The target, a phage portal protein from Lysinibacillus fusiformis: MEDILTEIQKLVLGVLNAQKLTTIAYGTVISVSPLQVQVDQKLTLKEEQLMLSRAVMDYEVEMSVNSGAKQIYKIHNGLIQGDKVTLIRNHGGRQYLIIDKEVV

The starting binder, a nanobody: QVQLQESGGGLVQAGGSLRLSCAASGTFFSINIMGWYRQAPGKEREFVATISDLGTTDYADSVKGRFTISRDNAKNTVYLQMNSLKPEDTAVYYCAVSYSYSDMRNGLARYWGQGTQVTVSS

Computed backbone of the complex, before any changes:
Amino acid sequence: MEDILTEIQKLVLGVLNAQKLTTIAYGTVISVSPLQVQVDQKLTLKEEQLMLSRAVMDYEVEMSVNSGAKQIYKIHNGLIQGDKVTLIRNHGGRQYLIIDKEVV
Amino acid sequence: QVQLQESGGGLVQAGGSLRLSCAASGTFFSINIMGWYRQAPGKEREFVATISDLGTTDYADSVKGRFTISRDNAKNTVYLQMNSLKPEDTAVYYCAVSYSYSDMRNGLARYWGQGTQVTVSS
């Protein structure tokens, strides 16, 4: 018979796991319109479950090169099929934030 | 999660002006690319204009010089000033949001508004 502290620890871990705490996940973009990300063989995240950070979007920056005049440059970081992504799963597991992608 | 609400449509005589507004909600941060599409009865939805978060604009040839897109990043609101309106500008105007420049030009927006009717009488 396990002691009472071990049984309490098992119960607490079971409750925490059932809550789907915030965690890091990894996936591959399998479609961009609609956006879909496959995390494993049984989990494909759909567009309504996904939020995007600026790091995986197209955006503009104002910069200068070699002390020249400031110019607007377009950053093409938008997701394409095949991109490997890092995600944060929100508490409850309903939403995933794509925070970064591997650059090749 | 982003919701778009258009306003400012209506009936106007040819040569007149209207200003459309679209407020985005459901996001804390400024939206990268906002824009407008339109759809006339019996026609496909057509690109009108886009604006980036830094204010870089792009227009369909059919509206260049007559329409001006602008935005207020603090309110996550995009505007379309339509001048010198013609009967062929009659359409439902849709606010749109995208996270890719090429998608927006190609009619692939991430979020769409419900649309606002613009009618230009001769």
């Amino acid at each position: 018979m396990e002691d009472i502290l071990t049984e309490i620890q098992k119960l607490v871990l079971g409750v925490l796991n059932a809550q789907k705490l915030t965690t890091i996940a990894y996936g591959t973009v399998i479609s961009v319109s609609p956006l879909q990300v496959q995390v494993d063989q049984k989990l494909t995240l759909k567009e309504e479950q996904l939020m995007l950070s600026r790091a995986v979007m197209d955006y503009e920056v104002e910069m200068s090169v070699n002390s020249g005049a400031k110019q607007i440059y377009k950053i093409h970081n938008g997701l394409i099929q095949g991109d490997k992504v890092t995600l944060i799963r929100n508490h409850g597991g309903r939403q995933y934030l794509i925070i970064d992608k591997e650059v090749v | 999660q982003v919701q778009l609400q258009e306003s400012g449509g209506g009936l106007v005589q040819a040569g007149g002006s209207l200003r459309l507004s679209c407020a985005a909600s459901g996001t804390f941060f400024s939206i990268n690319i906002m824009g407008w599409y339109r759809q006339a009865p019996g026609k496909e939805r057509e690109f009108v204009a886009t604006i980036s978060d830094l204010g870089t604009t792009d227009y369909a040839d059919s509206v260049k010089g007559r329409f001006t897109i602008s935005r207020d990043n603090a309110k996550n609101t995009v505007y379309l000033q339509m001048n010198s309106l013609k009967p062929e500008d009659t359409a439902v105007y849709y606010c749109a949001v995208s996270y890719s420049y090429s998608d927006m030009r190609n009619g692939l927006a991430r979020y769409w508004g419900q649309g606002t009717q613009v009618t230009v009488s001769s």

The site combined strands, including target Asp58 to Glu62 and Ile72 to His76, with nearby loops and helical Glu47 and Glu48. All structures and binding effects were computed, not measured. Numbering is sequential along each chain, without an antibody scheme, and residues are the binder's unless assigned to the target. The starting nanobody, the first running best, had no reliable pose.

## Mutant 1

Given I33T/L108W, the model expected diminished binding. CDR1 became more polar and CDR3 bulkier, but neither parent nor mutant docked convincingly, so contacts could not explain the result.

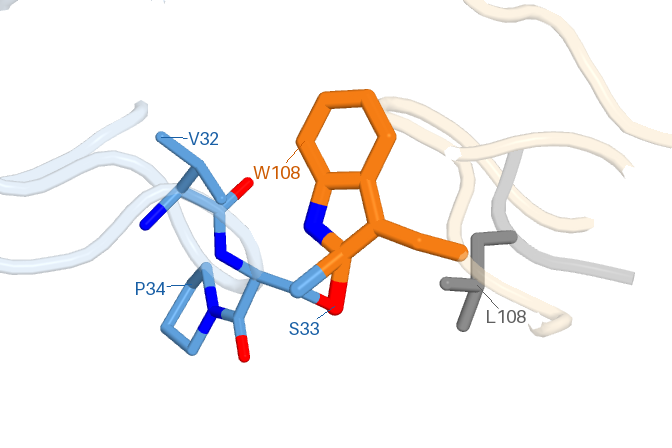
L108W near target Val32, Ser33 and Pro34, with the old side chain gray, the new one orange and target residues blue. Each close-up shows one of several predicted models, with close polar atoms joined by dashes; a bond that most other predictions lack is treated as absent in the text.

## Mutant 2

In our computational screen, D53N/Y101W was predicted to strengthen binding, and it became the running best. A credible pose appeared. In CDR2, Asn53 hydrogen-bonded to the backbone of target Glu60. In CDR3, Trp101 lay against target Asp58, Tyr59, Glu60 and Lys74, its backbone bonding to that Asp58. Removing a negative charge beside a glutamate and enlarging an aromatic ring could both have helped.

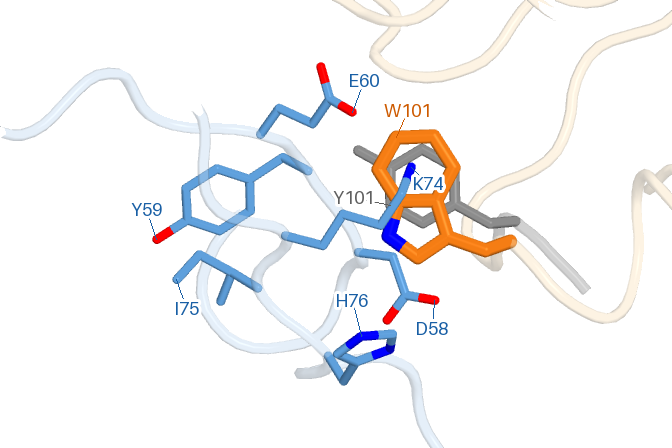
Y101W with target Asp58 to Glu60 and Lys74 to His76.

## Mutant 3

With T56A/W101H, predicted affinity fell far below the running best, and the pose dissolved. Alanine lacked the hydroxyl with which Thr56 in CDR2 could bond to target Glu60, while histidine offered less surface than Trp101. Either loss might have mattered.

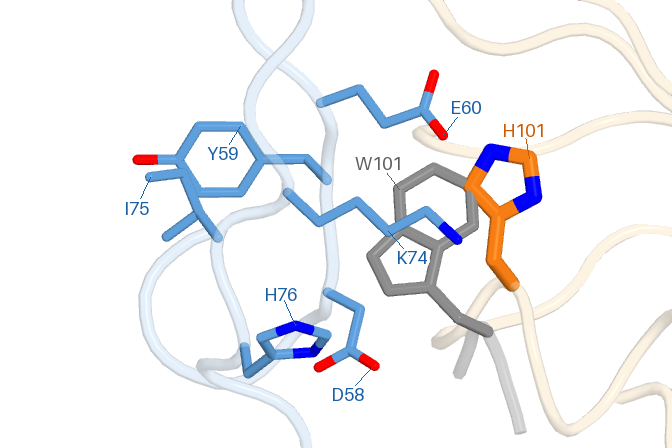
W101H with target Asp58 to Glu60 and Lys74 to His76.

## Mutant 4

I33T/S52T was expected to weaken the complex, and no dependable pose remained. Ile33 had rested on target Asp58, and Ser52 in CDR2 had hydrogen-bonded to target Glu60. Threonine kept a hydroxyl at 52, so its extra methyl or the reduced hydrophobic surface at 33 may have been responsible.

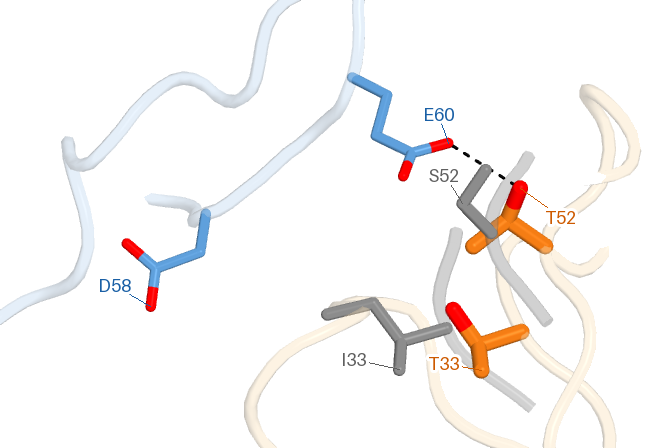
S52T and I33T with target Asp58 and Glu60.

## Mutant 5

In modelled binding, S52R/L54G/S100N was far inferior to the running best. It had no settled pose. Glycine removed the CDR2 leucine that had covered target Glu60, Val61, Glu62 and Ile72, and arginine, despite its complementary charge, may have crowded target Glu60. Ser100 in CDR3 had only grazed target Asp58.

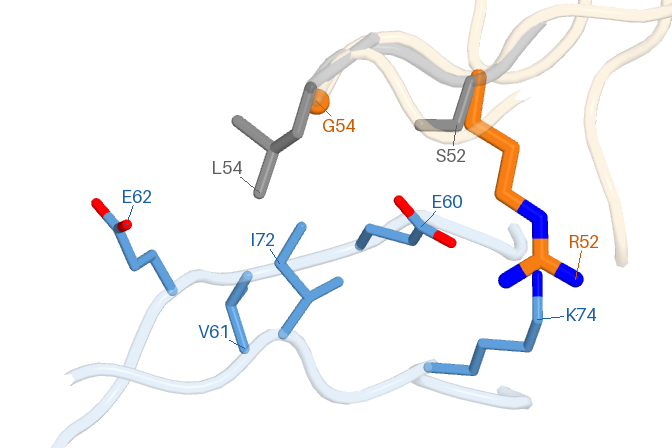
L54G and S52R, overlaid on the earlier pose, with target Glu60 to Glu62, Ile72 and Lys74.

## Mutant 6

For N53S/T56P/R110G, the prediction was a large loss of binding, with no credible pose. Asn53 and Thr56 had both hydrogen-bonded to target Glu60, and Arg110 in CDR3 had formed a salt bridge with target Glu47. A shorter side chain, a rigid proline and a lost charge plausibly disturbed both regions.

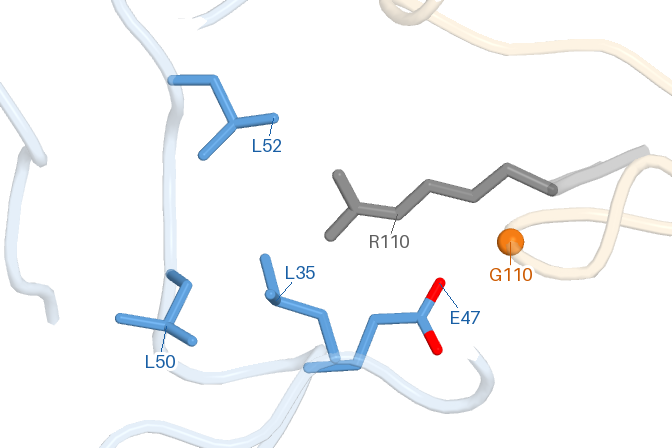
R110G with target Leu35, Glu47, Leu50 and Leu52.

## Mutant 7

Given N32F/D103L/L108K, the model expected improved binding, making this the running best. In CDR1, Asn32 had touched target Tyr59 and bonded to the backbone of target Asp58. Phe32 traded that bond for broader packing against target Arg54, Met57 and Tyr59.

CDR3 positions 103 and 108, previously without lasting contacts, now met target Val32 and Ser33 respectively, and Tyr99 gained a bond to the backbone of target Val32. Wider nonpolar contact probably helped, though no change was tested alone.

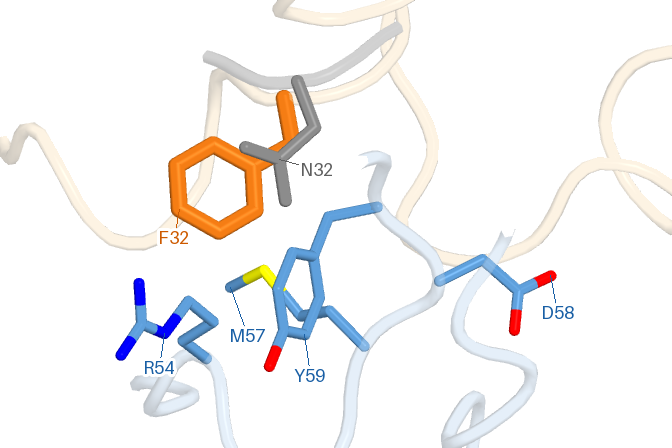
N32F with target Arg54, Met57, Asp58 and Tyr59.

## Mutant 8

In the screen, N53Y/L54K was predicted to weaken binding. Tyr53 only brushed target Glu60, losing the asparagine's hydrogen bond and its contact with target Tyr59. Lys54 bonded to target Glu60 through its backbone but left target Val61 and Ile72, hydrophobic partners that presumably suited leucine better.

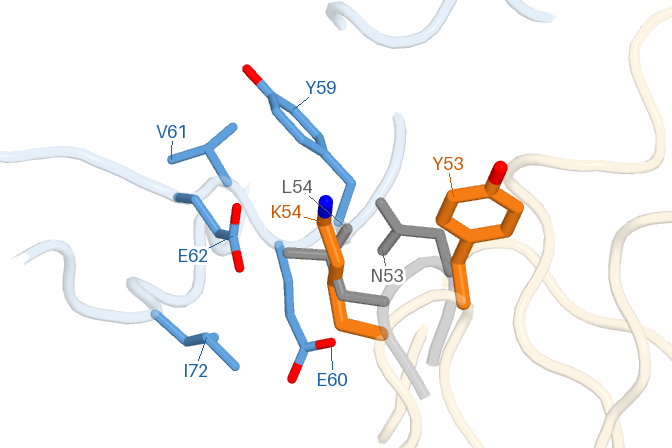
L54K and N53Y with target Tyr59 to Glu62 and Ile72.

## Mutant 9

With F32Y/S52D/S102G, computed affinity dropped sharply from the running best, and docking became uncertain. Aspartate put a negative charge where Ser52 had bonded to target Glu60, suggesting repulsion. Tyrosine added a hydroxyl to the ring beside target Met57, while glycine may have loosened CDR3, where Ser102 had scarcely reached the target.

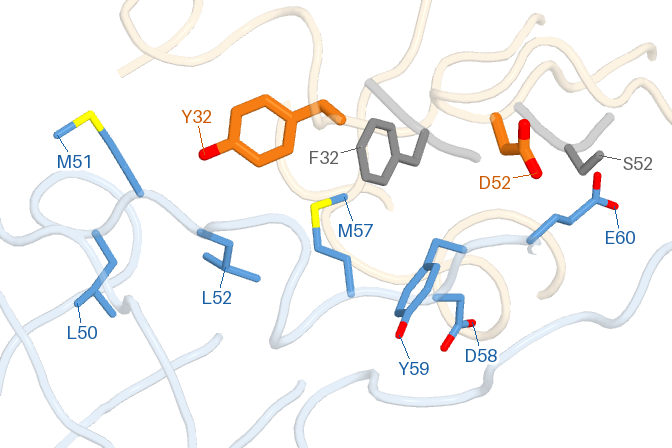
F32Y and S52D with target Leu50 to Leu52 and Met57 to Glu60.

## Mutant 10

F29V/S52L/L54E was expected to weaken the complex greatly. No trustworthy pose emerged. Leu52 could not replace the serine's hydrogen bond, and Glu54 brought a negative charge to the leucine's place beside target Glu60, Val61 and Ile72. Phe29 in CDR1 had made no persistent contact.

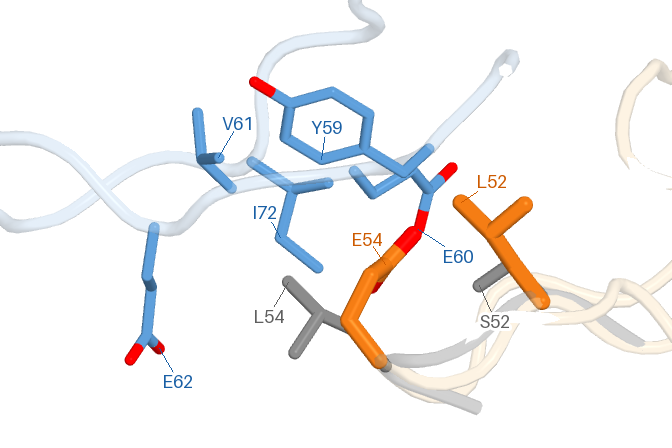
L54E and S52L, overlaid on the earlier pose, with target Tyr59 to Glu62 and Ile72.

## Mutant 11

In modelled binding, T56W/S102D was far superior to the running best and replaced it. Thr56 had bonded to and rested on target Glu60. Trp56 lay against target Lys74, and the backbones of Leu54, Gly55 and Trp56 all bonded to target Glu60, while Ser52 lost its bond.

Backbone amides can cradle a carboxylate, and an indole suits lysine's long chain, so this rearrangement may explain the gain. Asp102, like the serine, hardly touched target Asp58, but an indirect contribution remained possible.

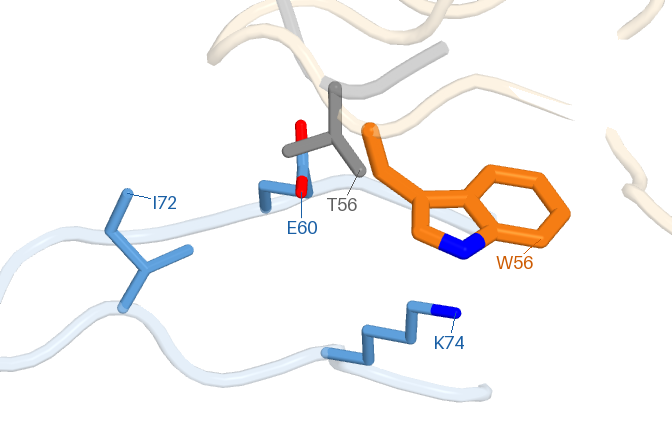
T56W with target Glu60, Ile72 and Lys74.

## Mutant 12

For S30R/S100D/R110H, the prediction was a large loss of binding, leaving no reliable pose. Arg110 had paired with target Glu47 and bonded to the backbone of target Glu47 and Leu50, a role that shorter, mostly neutral histidine could hardly fill. Asp100 may also have repelled target Asp58. Ser30 in CDR1 had merely skimmed target Met57.

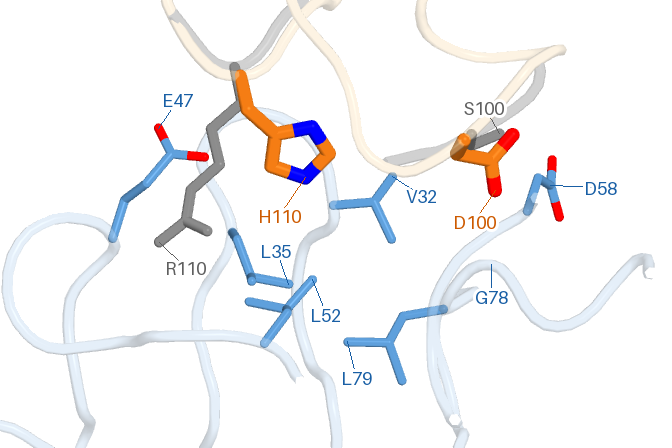
R110H and S100D, overlaid on the earlier pose, with target Leu35, Glu47, Leu52 and Asp58.

## Mutant 13

Given W56T/W101F, the model expected greatly diminished binding. Thr56 bonded to target Glu60 but gave up the contact with target Lys74. Phe101 kept the backbone bond to target Asp58 and much of the packing, yet missed target Ile75 and His76. Farther away, Gln1 and Phe29 lost contacts. The larger rings apparently mattered, though their shares could not be separated.

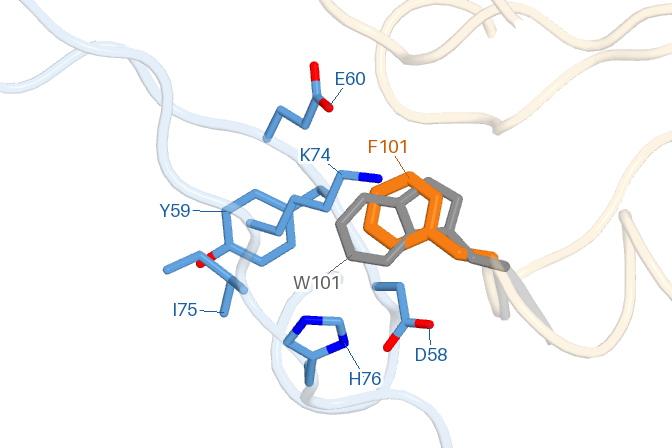
W101F with target Asp58 to Glu60 and Lys74 to His76.

## Mutant 14

In the screen, G55N/W101K was predicted to weaken binding severely, and the pose was lost. Asparagine may have distorted the CDR2 turn where Gly55 had bonded to target Glu60. Lysine replaced the broad Trp101 ring with a flexible positive charge near target Lys74.

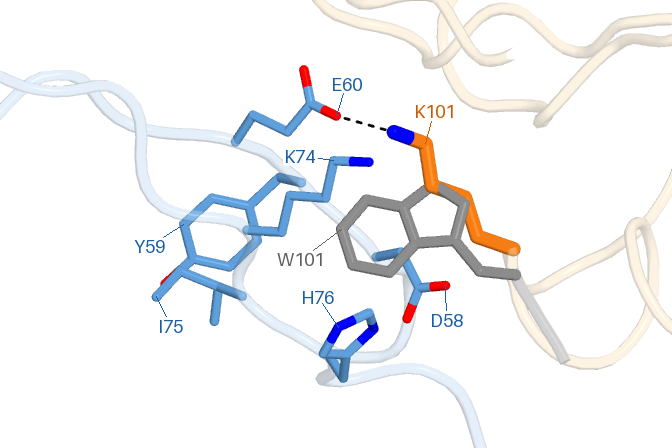
W101K with target Asp58 to Glu60 and Lys74 to His76.

## Mutant 15

With F32Y/L54N/S100Q, predicted affinity fell far below the running best, without a convincing pose. Polar asparagine was probably a poor substitute for Leu54 against target Val61 and Ile72. The added hydroxyl at 32 or the longer side chain at 100 could also have interfered.

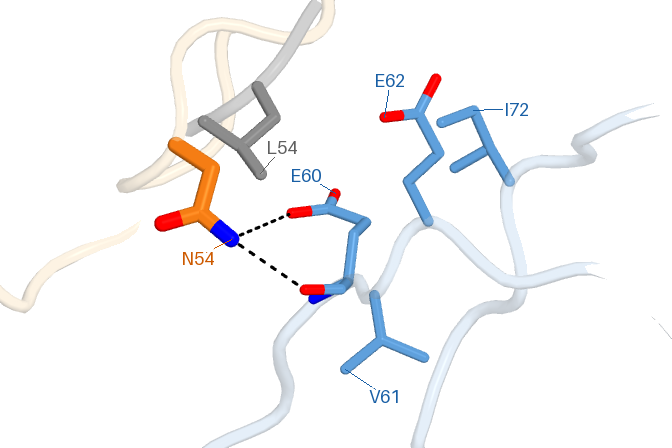
L54N with target Glu60 to Glu62 and Ile72.

## Mutant 16

G55N/S100G/R110Q was expected to weaken the complex greatly, and docking was again uncertain. Neutral glutamine could not keep the salt bridge to target Glu47. Losing glycine at 55 and adding it at 100 may also have reshaped the loops facing target Glu60 and Asp58.

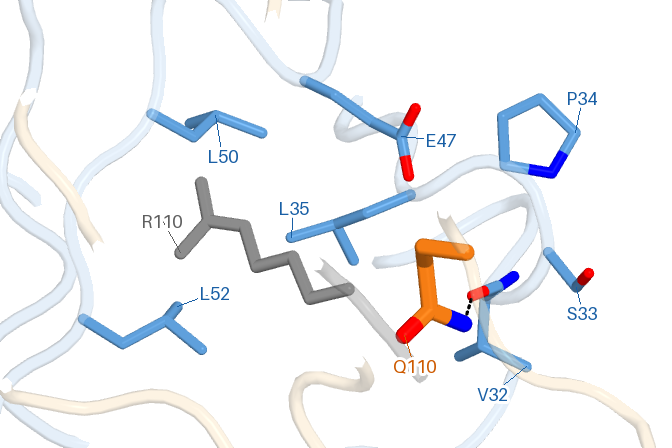
R110Q with target Leu35, Glu47, Leu50 and Leu52.

## What the target wanted

The best design was mutant 11, carrying N32F/D53N/T56W/Y101W/S102D/D103L/L108K, with a confidently modelled interface and far better predicted binding than the start.

Its sequence: QVQLQESGGGLVQAGGSLRLSCAASGTFFSIFIMGWYRQAPGKEREFVATISNLGWTDYADSVKGRFTISRDNAKNTVYLQMNSLKPEDTAVYYCAVSYSWDLMRNGKARYWGQGTQVTVSS

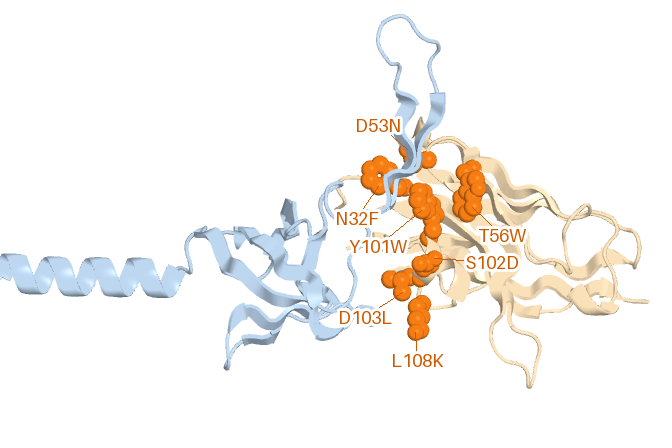
The final complex, with the target pale blue, the binder pale orange and side chains that differ from the start as orange spheres.

The predictions favored a CDR2 wrapped around target Glu60: small Ser52, neutral hydrogen-bonding Asn53, hydrophobic Leu54 reaching target Val61 and Ile72, and Gly55 in the turn. They favored broad aromatics at 56 and 101, both against target Lys74, and phenylalanine at 32 against target Arg54, Met57 and Tyr59. Arg110 supplied a long, positive partner for target Glu47. Tyr99, never varied, paired backbones with target Asp58 and covered target Leu35, Leu52, Met57 and Leu79.

The predictions disfavored acidic side chains near target Glu60, larger residues at 52 or 55, glycine or polar residues at 54, smaller side chains at 101, and loss of the charge at 110. Because changes always came in groups, each of these preferences remained an inference.